# Editing a minibinder against a bacterial DNA methyltransferase

The target is a bacterial site-specific DNA-methyltransferase (adenine-specific).

Target sequence: MRDASPLRYPGGKWRIAPFFERVLLLNRLAGSDYFEPYAGGASLALSLLLANRVTEIYLNDLDPAVHAFWYVVLMRNKDLRELIESTAVTPEEWIRQKEIYKKGRSAGMLAFGFATFFLNRTNHSGIMNGGMIGGKAQEGTWKLDARFNKPELLRRIKRIGSYKKRVHLSQLDAIDFLNHTKPSRDSLVYLDPPYYNAGAKLYLNAYGPGDHAAVRNAVRQLDAPWIISYDDVPEIRTLYRPVRSRRLRLLHTARSLRLGREVLFFSSRLRIPVYR

Starting binder: MWRAIREALREYARDPSARVYNVEDAVMELREERPDYHYLRLRLSDGDVVEVFAIRDEKGRLWFLLIIPDDD

Predicted starting complex, target first:
Amino acid sequence: MRDASPLRYPGGKWRIAPFFERVLLLNRLAGSDYFEPYAGGASLALSLLLANRVTEIYLNDLDPAVHAFWYVVLMRNKDLRELIESTAVTPEEWIRQKEIYKKGRSAGMLAFGFATFFLNRTNHSGIMNGGMIGGKAQEGTWKLDARFNKPELLRRIKRIGSYKKRVHLSQLDAIDFLNHTKPSRDSLVYLDPPYYNAGAKLYLNAYGPGDHAAVRNAVRQLDAPWIISYDDVPEIRTLYRPVRSRRLRLLHTARSLRLGREVLFFSSRLRIPVYR
Amino acid sequence: MWRAIREALREYARDPSARVYNVEDAVMELREERPDYHYLRLRLSDGDVVEVFAIRDEKGRLWFLLIIPDDD
């Protein structure tokens, strides 16, 4: 298995695709439509789509940069691929792309989408949130291209472009997205909202407790079956009680590397493996 | 492969937040082999069922996705 997404995404959500495939089969939802209100890198959605486990995917993200990247992948695929081929991965280019990124949509959708992608592939870690202080030590020039394998990225982008008619993009608040699309009983909704403890008040766009409660209330109103993932913390456990849950762990071989503690909550209508 | 999975379960069981399992007594109830991953259903000594997905990435590295029973 490999990540189908051209964006770097912490936590490797594409690796949970096998579980989602089993849930889809168990619930007779194979080949149904699939909705992600917090699409981000869309690794899970793309894994399901490209394996033909779902028919159409609905990707929503309020982040203008994330939306611009996916727009360019779908609507400007050739232009994006030409930029990737022709753009040198150098510190000078990094500075230029950072300035374009700061301009946002005023730079134009192609330029903004490409800058988002370039910085995502060249920055030390998840950088788009602005939480990375320029005080972190730099490893030198070889780190800039460590995550920028052009042939592989071009292949992923070209493949995603061939699925354009089965991918639906929006830039809405997640709850507005659900209200506008009204996912049917014969579809699956997966929500990966901001984690409760994800540096929650480092900067302005973090969710507070009221925002998490609003998401909880919104999923209660869905006709569609749903799955939601969070960091495994008492506040989220309390908020979702008594919704059924499973703990999720992703481990890298016997080296005991763990990617964090997560919990999945499941709408009452989803069949999941019975324990005890 | 089962030794690697048992080792992963032992490592999980050392987590302070994990429920205590006797992972040495785990019984494989179901195994499905797929080209890109293996699925296993393991019954633990307390009767709980853990789903294990053994996933090989494009570099040949193994990842284990564990879906673990929770308290209601």
């Amino acid at each position: 298995m490999r990540d189908a997404s051209p964006l770097r995404y912490p936590g490797g959500k594409w690796r949970i695709a096998p579980f989602f495939e089993r849930v889809l089969l168990l619930n007779r939802l194979a080949g149904s439509d699939y909705f992600e209100p917090y699409a981000g890198g869309a690794s899970l959605a793309l894994s399901l789509l490209l394996a033909n486990r779902v028919t159409e995917i609905y990707l929503n993200d309020l982040d203008p940069a994330v939306h611009a990247f996916w727009y360019v992948v779908l609507m400007r695929n050739k232009d994006l691929r030409e930029l990737i081929e022709s753009t040198a991965v150098t510190p000078e280019e990094w500075i230029r792309q950072k300035e374009i990124y700061k301009k946002g949509r005023s730079a134009g959708m192609l330029a903004f989408g490409f800058a988002t992608f370039f910085l995502n592939r060249t920055n030390h870690s998840g950088i788009m949130n602005g939480g990375m202080i320029g005080g972190k030590a730099q490893e030198g020039t070889w780190k800039l291209d460590a995550r920028f394998n052009k042939p592989e990225l071009l292949r992923r982008i070209k493949r995603i472009g061939s699925y354009k008619k089965r991918v639906h993009l929006s830039q809405l608040d997640a709850i507005d997205f659900l209200n506008h699309t009204k996912p049917s009983r014969d579809s699956l909704v997966y929500l990966d909202p901001p984690y409760y403890n994800a540096g929650a008040k480092l900067y302005l766009n973090a969710y507070g407790p009221g925002d998490h409660a609003a998401v909880r209330n919104a999923v209660r109103q869905l006709d569609a079956p749903w799955i939601i993932s969070y960091d495994d913390v008492p506040e989220i456990r309390t908020l979702y009680r008594p919704v059924r849950s499973r703990r999720l762990r992703l481990l890298h071989t016997a080296r005991s590397l763990r990617l964090g503690r997560e919990v999945l909550f499941f709408s009452s209508r989803l069949r999941i493996p019975v324990y005890r | 492969m089962w030794r690697a999975i048992r080792e992963a379960l032992r490592e999980y069981a050392r987590d302070p937040s994990a429920r205590v399992y006797n992972v040495e007594d785990a019984v494989m109830e179901l195994r499905e082999e797929r080209p890109d991953y293996h699925y296993l259903r393991l019954r633990l000594s307390d009767g709980d069922v853990v789903e294990v997905f053994a996933i090989r990435d494009e570099k040949g590295r193994l990842w284990f996705l564990l879906i673990i029973p929770d308290d209601d």

All structures and binding outcomes here are computed predictions, not laboratory measurements.

## Design 1: Glu11Arg

Glu11Arg leaves an about equally good binder in the prediction. In the binder's helix, Glu11 hydrogen-bonds to target Ser256, whereas arginine reaches the backbone of target His252 and Ala254. One polar contact seems to substitute for another, and the starting design remains the reference, the best so far.

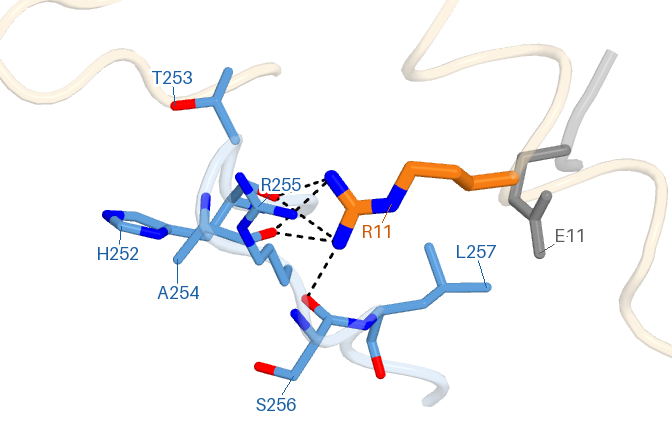
Glu11Arg near target His252, Ala254 and Ser256, with the old side chain gray, the new one orange and target residues blue. Only one of the repeated predictions is pictured each time, with dashes for its possible hydrogen bonds; the text counts only contacts that most of the models share.

## Design 2: Asp46Asn

Introduced into the binder, Asp46Asn roughly conserves predicted affinity. Neither side chain at this loop position keeps a steady contact with the target, which probably explains why the charge matters little. The edit is not kept.

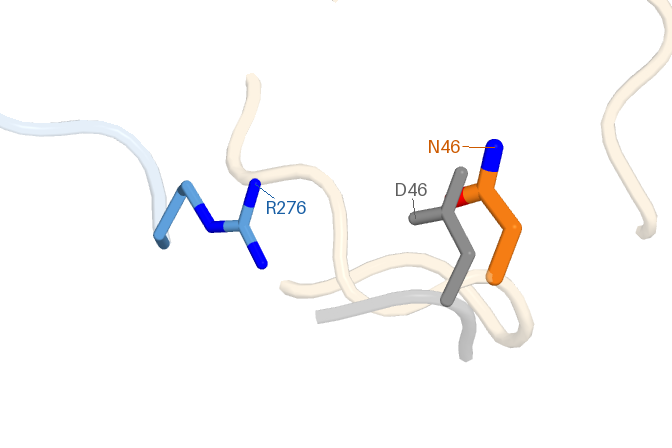
Asp46Asn with target Arg276.

## Design 3: Arg19Trp + Leu66Asp + Asp71Tyr

Following Arg19Trp + Leu66Asp + Asp71Tyr, the target is predicted to be bound far worse than by the reference, and no reliable pose emerges. Leu66, in the binder's fourth strand, pairs its backbone with target Arg249 and rests against target Leu251. A carboxylate would suit that greasy neighbor poorly, though the two loop edits may share the blame.

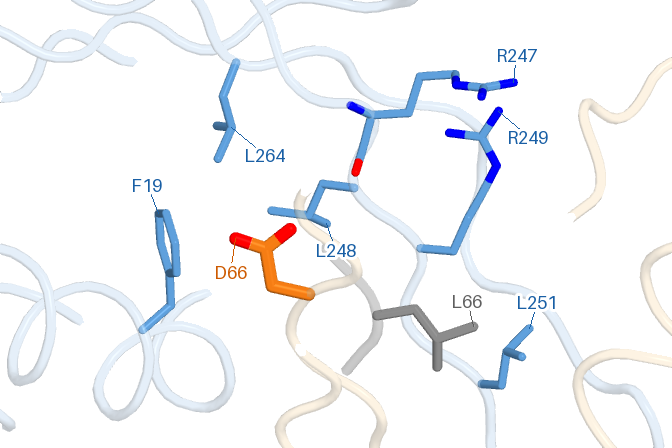
Leu66Asp, laid onto the reference pose, near target Arg249 and Leu251.

## Design 4: Trp63Gln + Phe64Gln

Carrying Trp63Gln + Phe64Gln, the binder is expected to attach far less firmly, and its placement becomes uncertain. In the fourth strand, Trp63 covers target Arg15, Leu250, His252 and Leu259, while Phe64 lies against target Thr253. Making both polar plausibly removes too much packing at once.

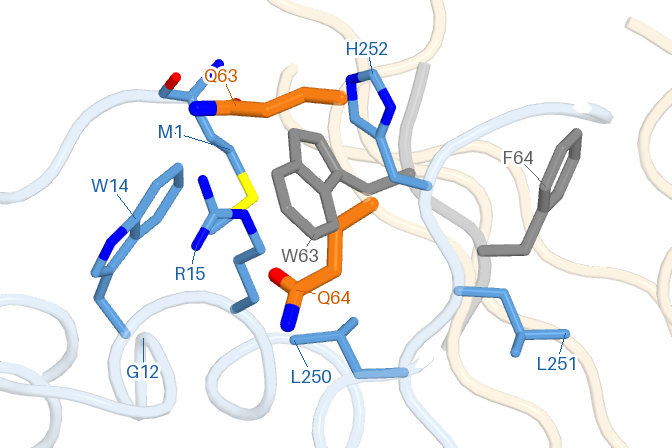
Trp63Gln + Phe64Gln, laid onto the reference pose, near target Arg15, Leu250 and His252.

## Design 5: Asp70Tyr

With Asp70Tyr, predicted binding goes down sharply, leaving no trustworthy pose. Asp70, in the binder's tail, forms salt bridges with target Arg237 and Arg247 and a hydrogen bond with target Ser245. This basic patch apparently wants a carboxylate, which tyrosine cannot supply.

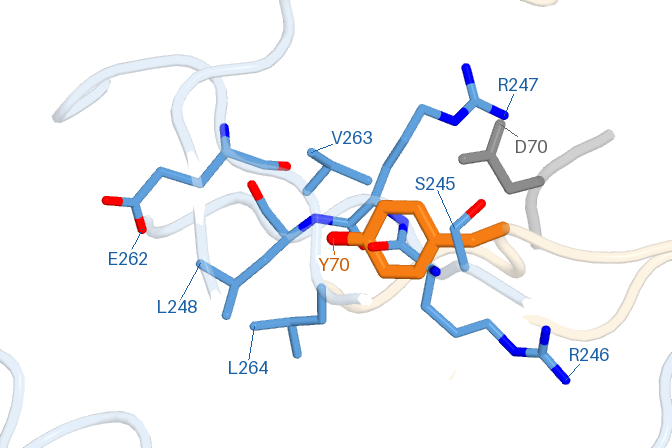
Asp70Tyr, laid onto the reference pose, near target Ser245 and Arg247.

## Design 6: Asp15Ser + Ile67Leu

The Asp15Ser + Ile67Leu variant shows a loss in computed affinity. Binder loop residue Asp15 pairs with target Arg258 and Arg261, while serine holds neither. In the fourth strand, leucine keeps Ile67's contacts with target Phe19 and Leu248 but loses target Arg246. Either loss could matter.

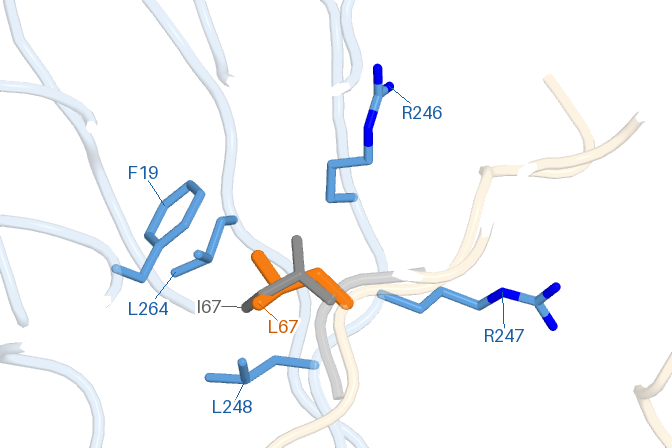
Ile67Leu near target Phe19, Arg246 and Leu248.

## Design 7: Asp15Trp + Asp36Leu + Ile68Asp

Asp15Trp + Asp36Leu + Ile68Asp leaves a much weaker predicted binder with no dependable pose. The edits remove Asp15's charge, alter a loop contact with target Met1, and replace a fourth-strand isoleucine lying along target Arg247 and Arg249. Their effects cannot be separated.

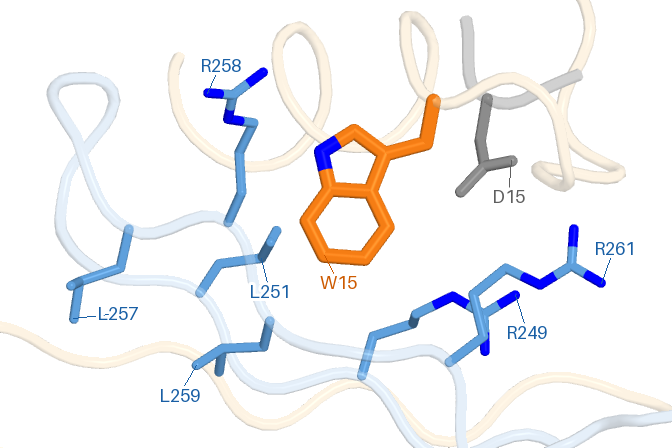
Asp15Trp near target Arg258 and Arg261.

## Design 8: Glu51Asp + Asp70Phe

Introduced together, Glu51Asp + Asp70Phe compromise predicted affinity. Binder Phe70 lies against target Arg237, Arg246 and Arg247 but gives up aspartate's salt bridges and hydrogen bond. In the third strand, Asp51 touches target Pro273, which glutamate only grazed. Given Design 5, the lost charge is the likelier cause.

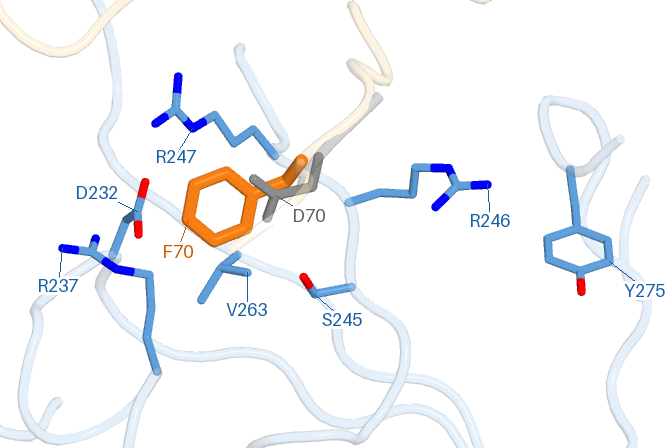
Asp70Phe among target Arg237, Arg246 and Arg247.

## Design 9: Tyr12Ile + Trp63Asn

Following Tyr12Ile + Trp63Asn, modelled binding is worse than for the reference. In the binder's helix, Ile12 keeps target Arg249 and adds target Leu251, which binder Leu66 loses. Of tryptophan's broad patch, Asn63 retains only target His252, now with a hydrogen bond. Neither edit is isolated, and the starting design is still the reference.

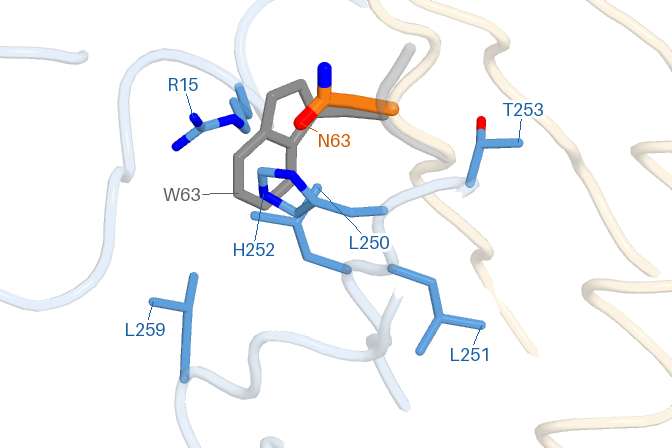
Trp63Asn near target Arg15, Leu250 and His252.

## Design 10: Arg41Val

Carrying Arg41Val, the binder is predicted to attach more firmly. Arg41, in the second strand, puts a positive charge beside target Arg22. Valine removes it and settles against target Tyr275, so relieved repulsion and new packing probably both help. This becomes the reference.

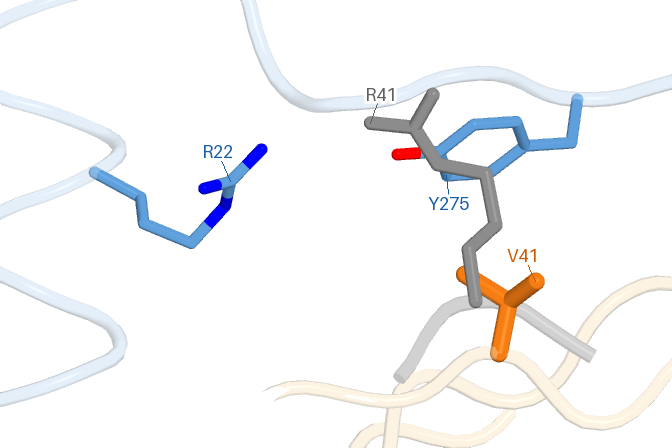
Arg41Val with target Arg22 and Tyr275.

## Design 11: Ala8Met + Arg34Glu + Pro69Ala

With Ala8Met + Arg34Glu + Pro69Ala, computed binding falls steeply. The binder's helical Ala8 fits against target Leu251, but methionine loses that contact, perhaps for lack of room. Glu34, in the first strand, removes a like charge near target Arg53 without finding a partner, and binder position 69 only brushes target Arg246 either way.

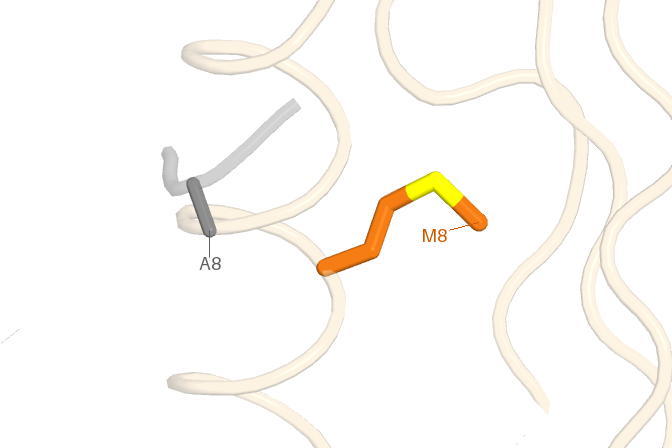
Ala8Met, with the old binder laid onto the new pose and no target residue close enough to draw.

## Design 12: Asp36Ile + Trp63Ser

The Asp36Ile + Trp63Ser variant gains predicted affinity and becomes the reference. Binder position 36 still touches target Met1, while Ser63 keeps target His252 and gives up target Arg15 and Leu250. The contacts do not explain the gain, but position 63 evidently can do without a large ring.

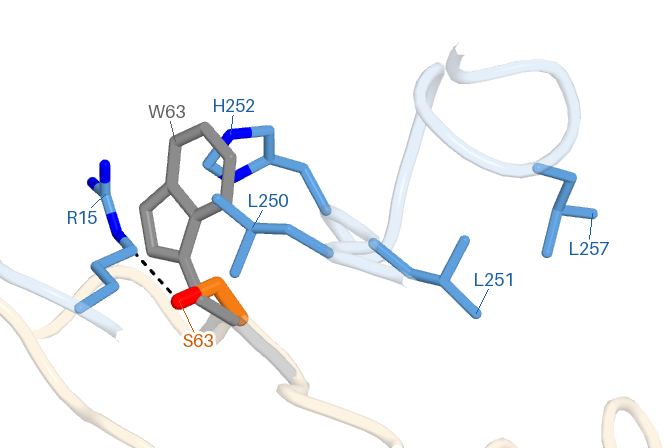
Trp63Ser near target Arg15, Leu250 and His252.

## Design 13: Ile36Ser + Ser63Asp + Pro69Glu

Ile36Ser + Ser63Asp + Pro69Glu leaves a weaker binder in the prediction. Ser36 stays on target Met1, Asp63 makes backbone hydrogen bonds with target Thr253, and Glu69 forms a salt bridge with target Arg247. However, the pose shifts, breaking binder Phe64's backbone bond to target Leu251 and lifting binder Leu65 off target Ile16. Those losses may outweigh the new contacts.

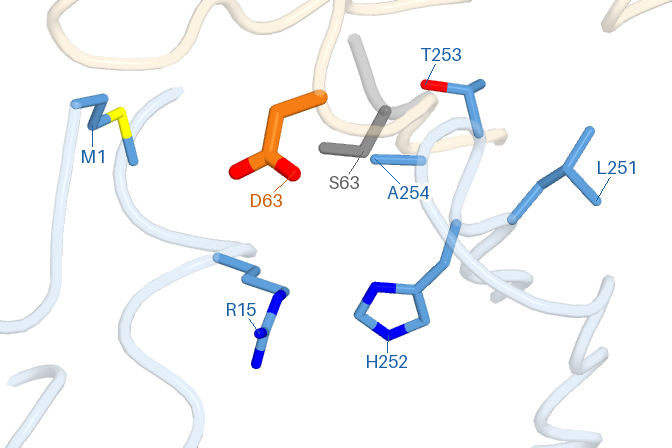
Ser63Asp near target His252 and Thr253.

## Design 14: Phe64Trp

Introduced alone, Phe64Trp severely compromises predicted affinity. Phe64 pairs its backbone with target Leu251 and leans on target Thr253. The larger indole may fit poorly in this version of the binder, but without a reliable pose the cause is unclear.

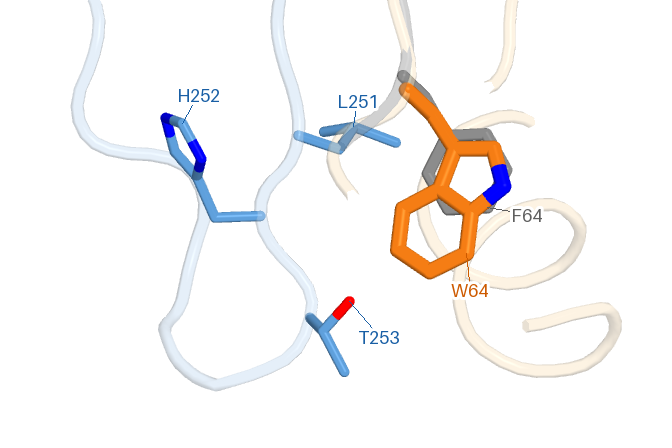
Phe64Trp with target Leu251, His252 and Thr253.

## Design 15: Trp2Gln + Phe53Trp + Arg56Phe

Following Trp2Gln + Phe53Trp + Arg56Phe, the target is expected to be bound far worse, and the binder cannot be placed with confidence. In the reference, helical Trp2 rests on target Arg249. In the third strand, Phe53 nestles among target Pro18, Phe19 and Arg22, and Arg56 pairs its backbone with target Met1. Crowding at position 53 is one possible cause among several.

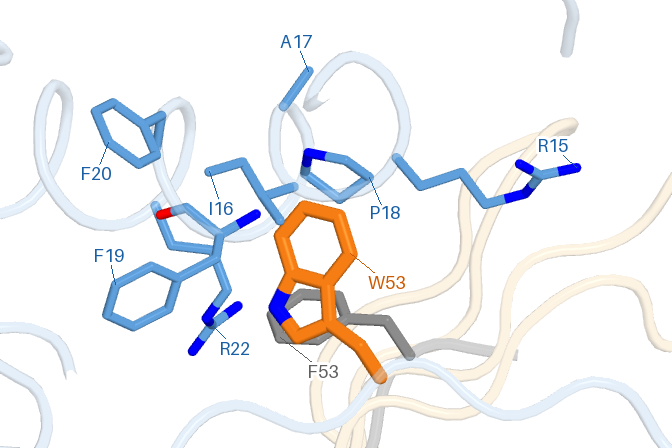
Phe53Trp, laid onto the reference pose, near target Pro18, Phe19 and Arg22.

## Design 16: Ile36Asp + Phe53Tyr + Phe64Trp

Carrying Ile36Asp + Phe53Tyr + Phe64Trp, the binder is predicted to attach more firmly, and it becomes the reference. The restored Asp36 still touches target Met1. Tyr53 keeps its ring on target Pro18 and Phe19 and adds a hydrogen bond to target Arg22. Trp64 preserves the strand pairing and covers target Leu251 as well as Thr253.

Phe64Trp was very costly alone, so its effect appears to depend on the accompanying edits, and no single one earns the credit.

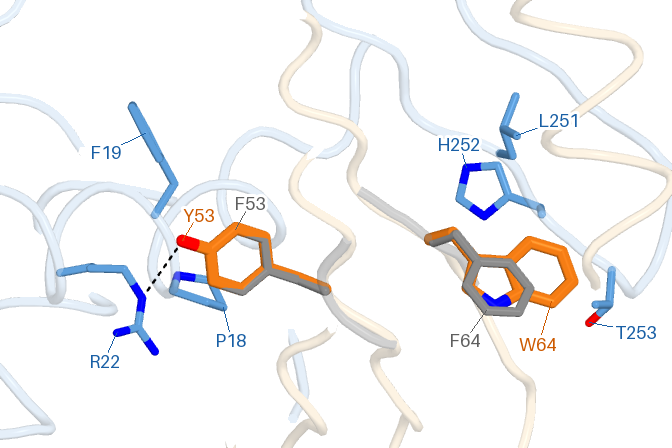
Phe64Trp + Phe53Tyr with target Pro18, Phe19, Arg22, Leu251 and Thr253.

## Design 17: Glu32Leu + Ile68Leu

With Glu32Leu + Ile68Leu, predicted binding goes down. In the binder's first strand, Leu32 forfeits glutamate's salt bridge to target Arg22. Leu68 keeps its hold on target Arg247 and adds target Arg249, but that arginine loses its bonds to binder Ala8 and Glu11. The extra packing probably does not repay the lost polar contacts.

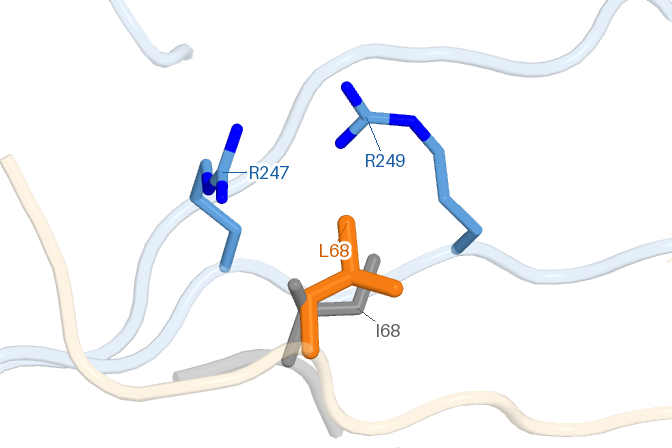
Ile68Leu with target Arg247 and Arg249.

## The final design: Arg41Val + Phe53Tyr + Trp63Ser + Phe64Trp

Design 16 is the best overall, with a confidently modelled interface and far better predicted binding than the start.

Final binder: MWRAIREALREYARDPSARVYNVEDAVMELREERPDYHYLVLRLSDGDVVEVYAIRDEKGRLSWLLIIPDDD

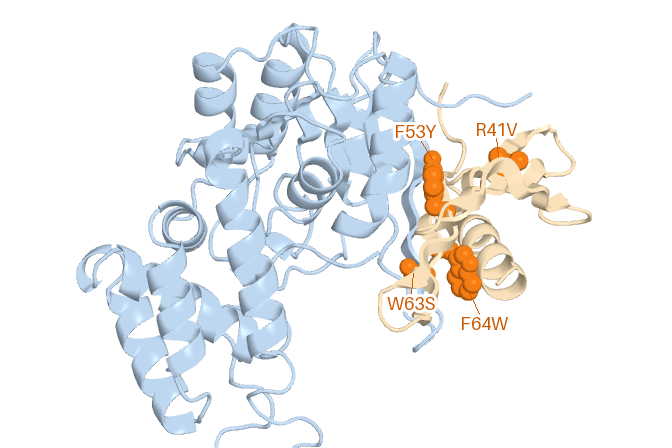
The final complex, with the target pale blue, the binder pale orange and side chains that differ from the start as orange spheres.

## What this target wants

The predictions favor a fourth strand whose backbone, at binder positions 62, 64, 66 and 68, pairs with target Thr253, Leu251, Arg249 and Arg247. Hydrophobic side chains suit binder positions 64 to 68, while 63 can be as small as serine. An aromatic ring at 53, tyrosine in the best design, covers target Pro18 and Phe19, and a small Ala8 fits against target Leu251.

They also favor charges that complement this arginine-rich surface: Asp70 for target Arg237 and Arg247, probably Glu32 for target Arg22, and a neutral valine at 41 against target Tyr275.

They argue against an aromatic at 70 or arginine at 41 and, less certainly because those edits came in groups, against aspartate at 66 or 68 and much more bulk at 8 or 53. Tryptophan at 64 is favored only in the company of Asp36 and Tyr53, so it should be judged with the rest of the sequence.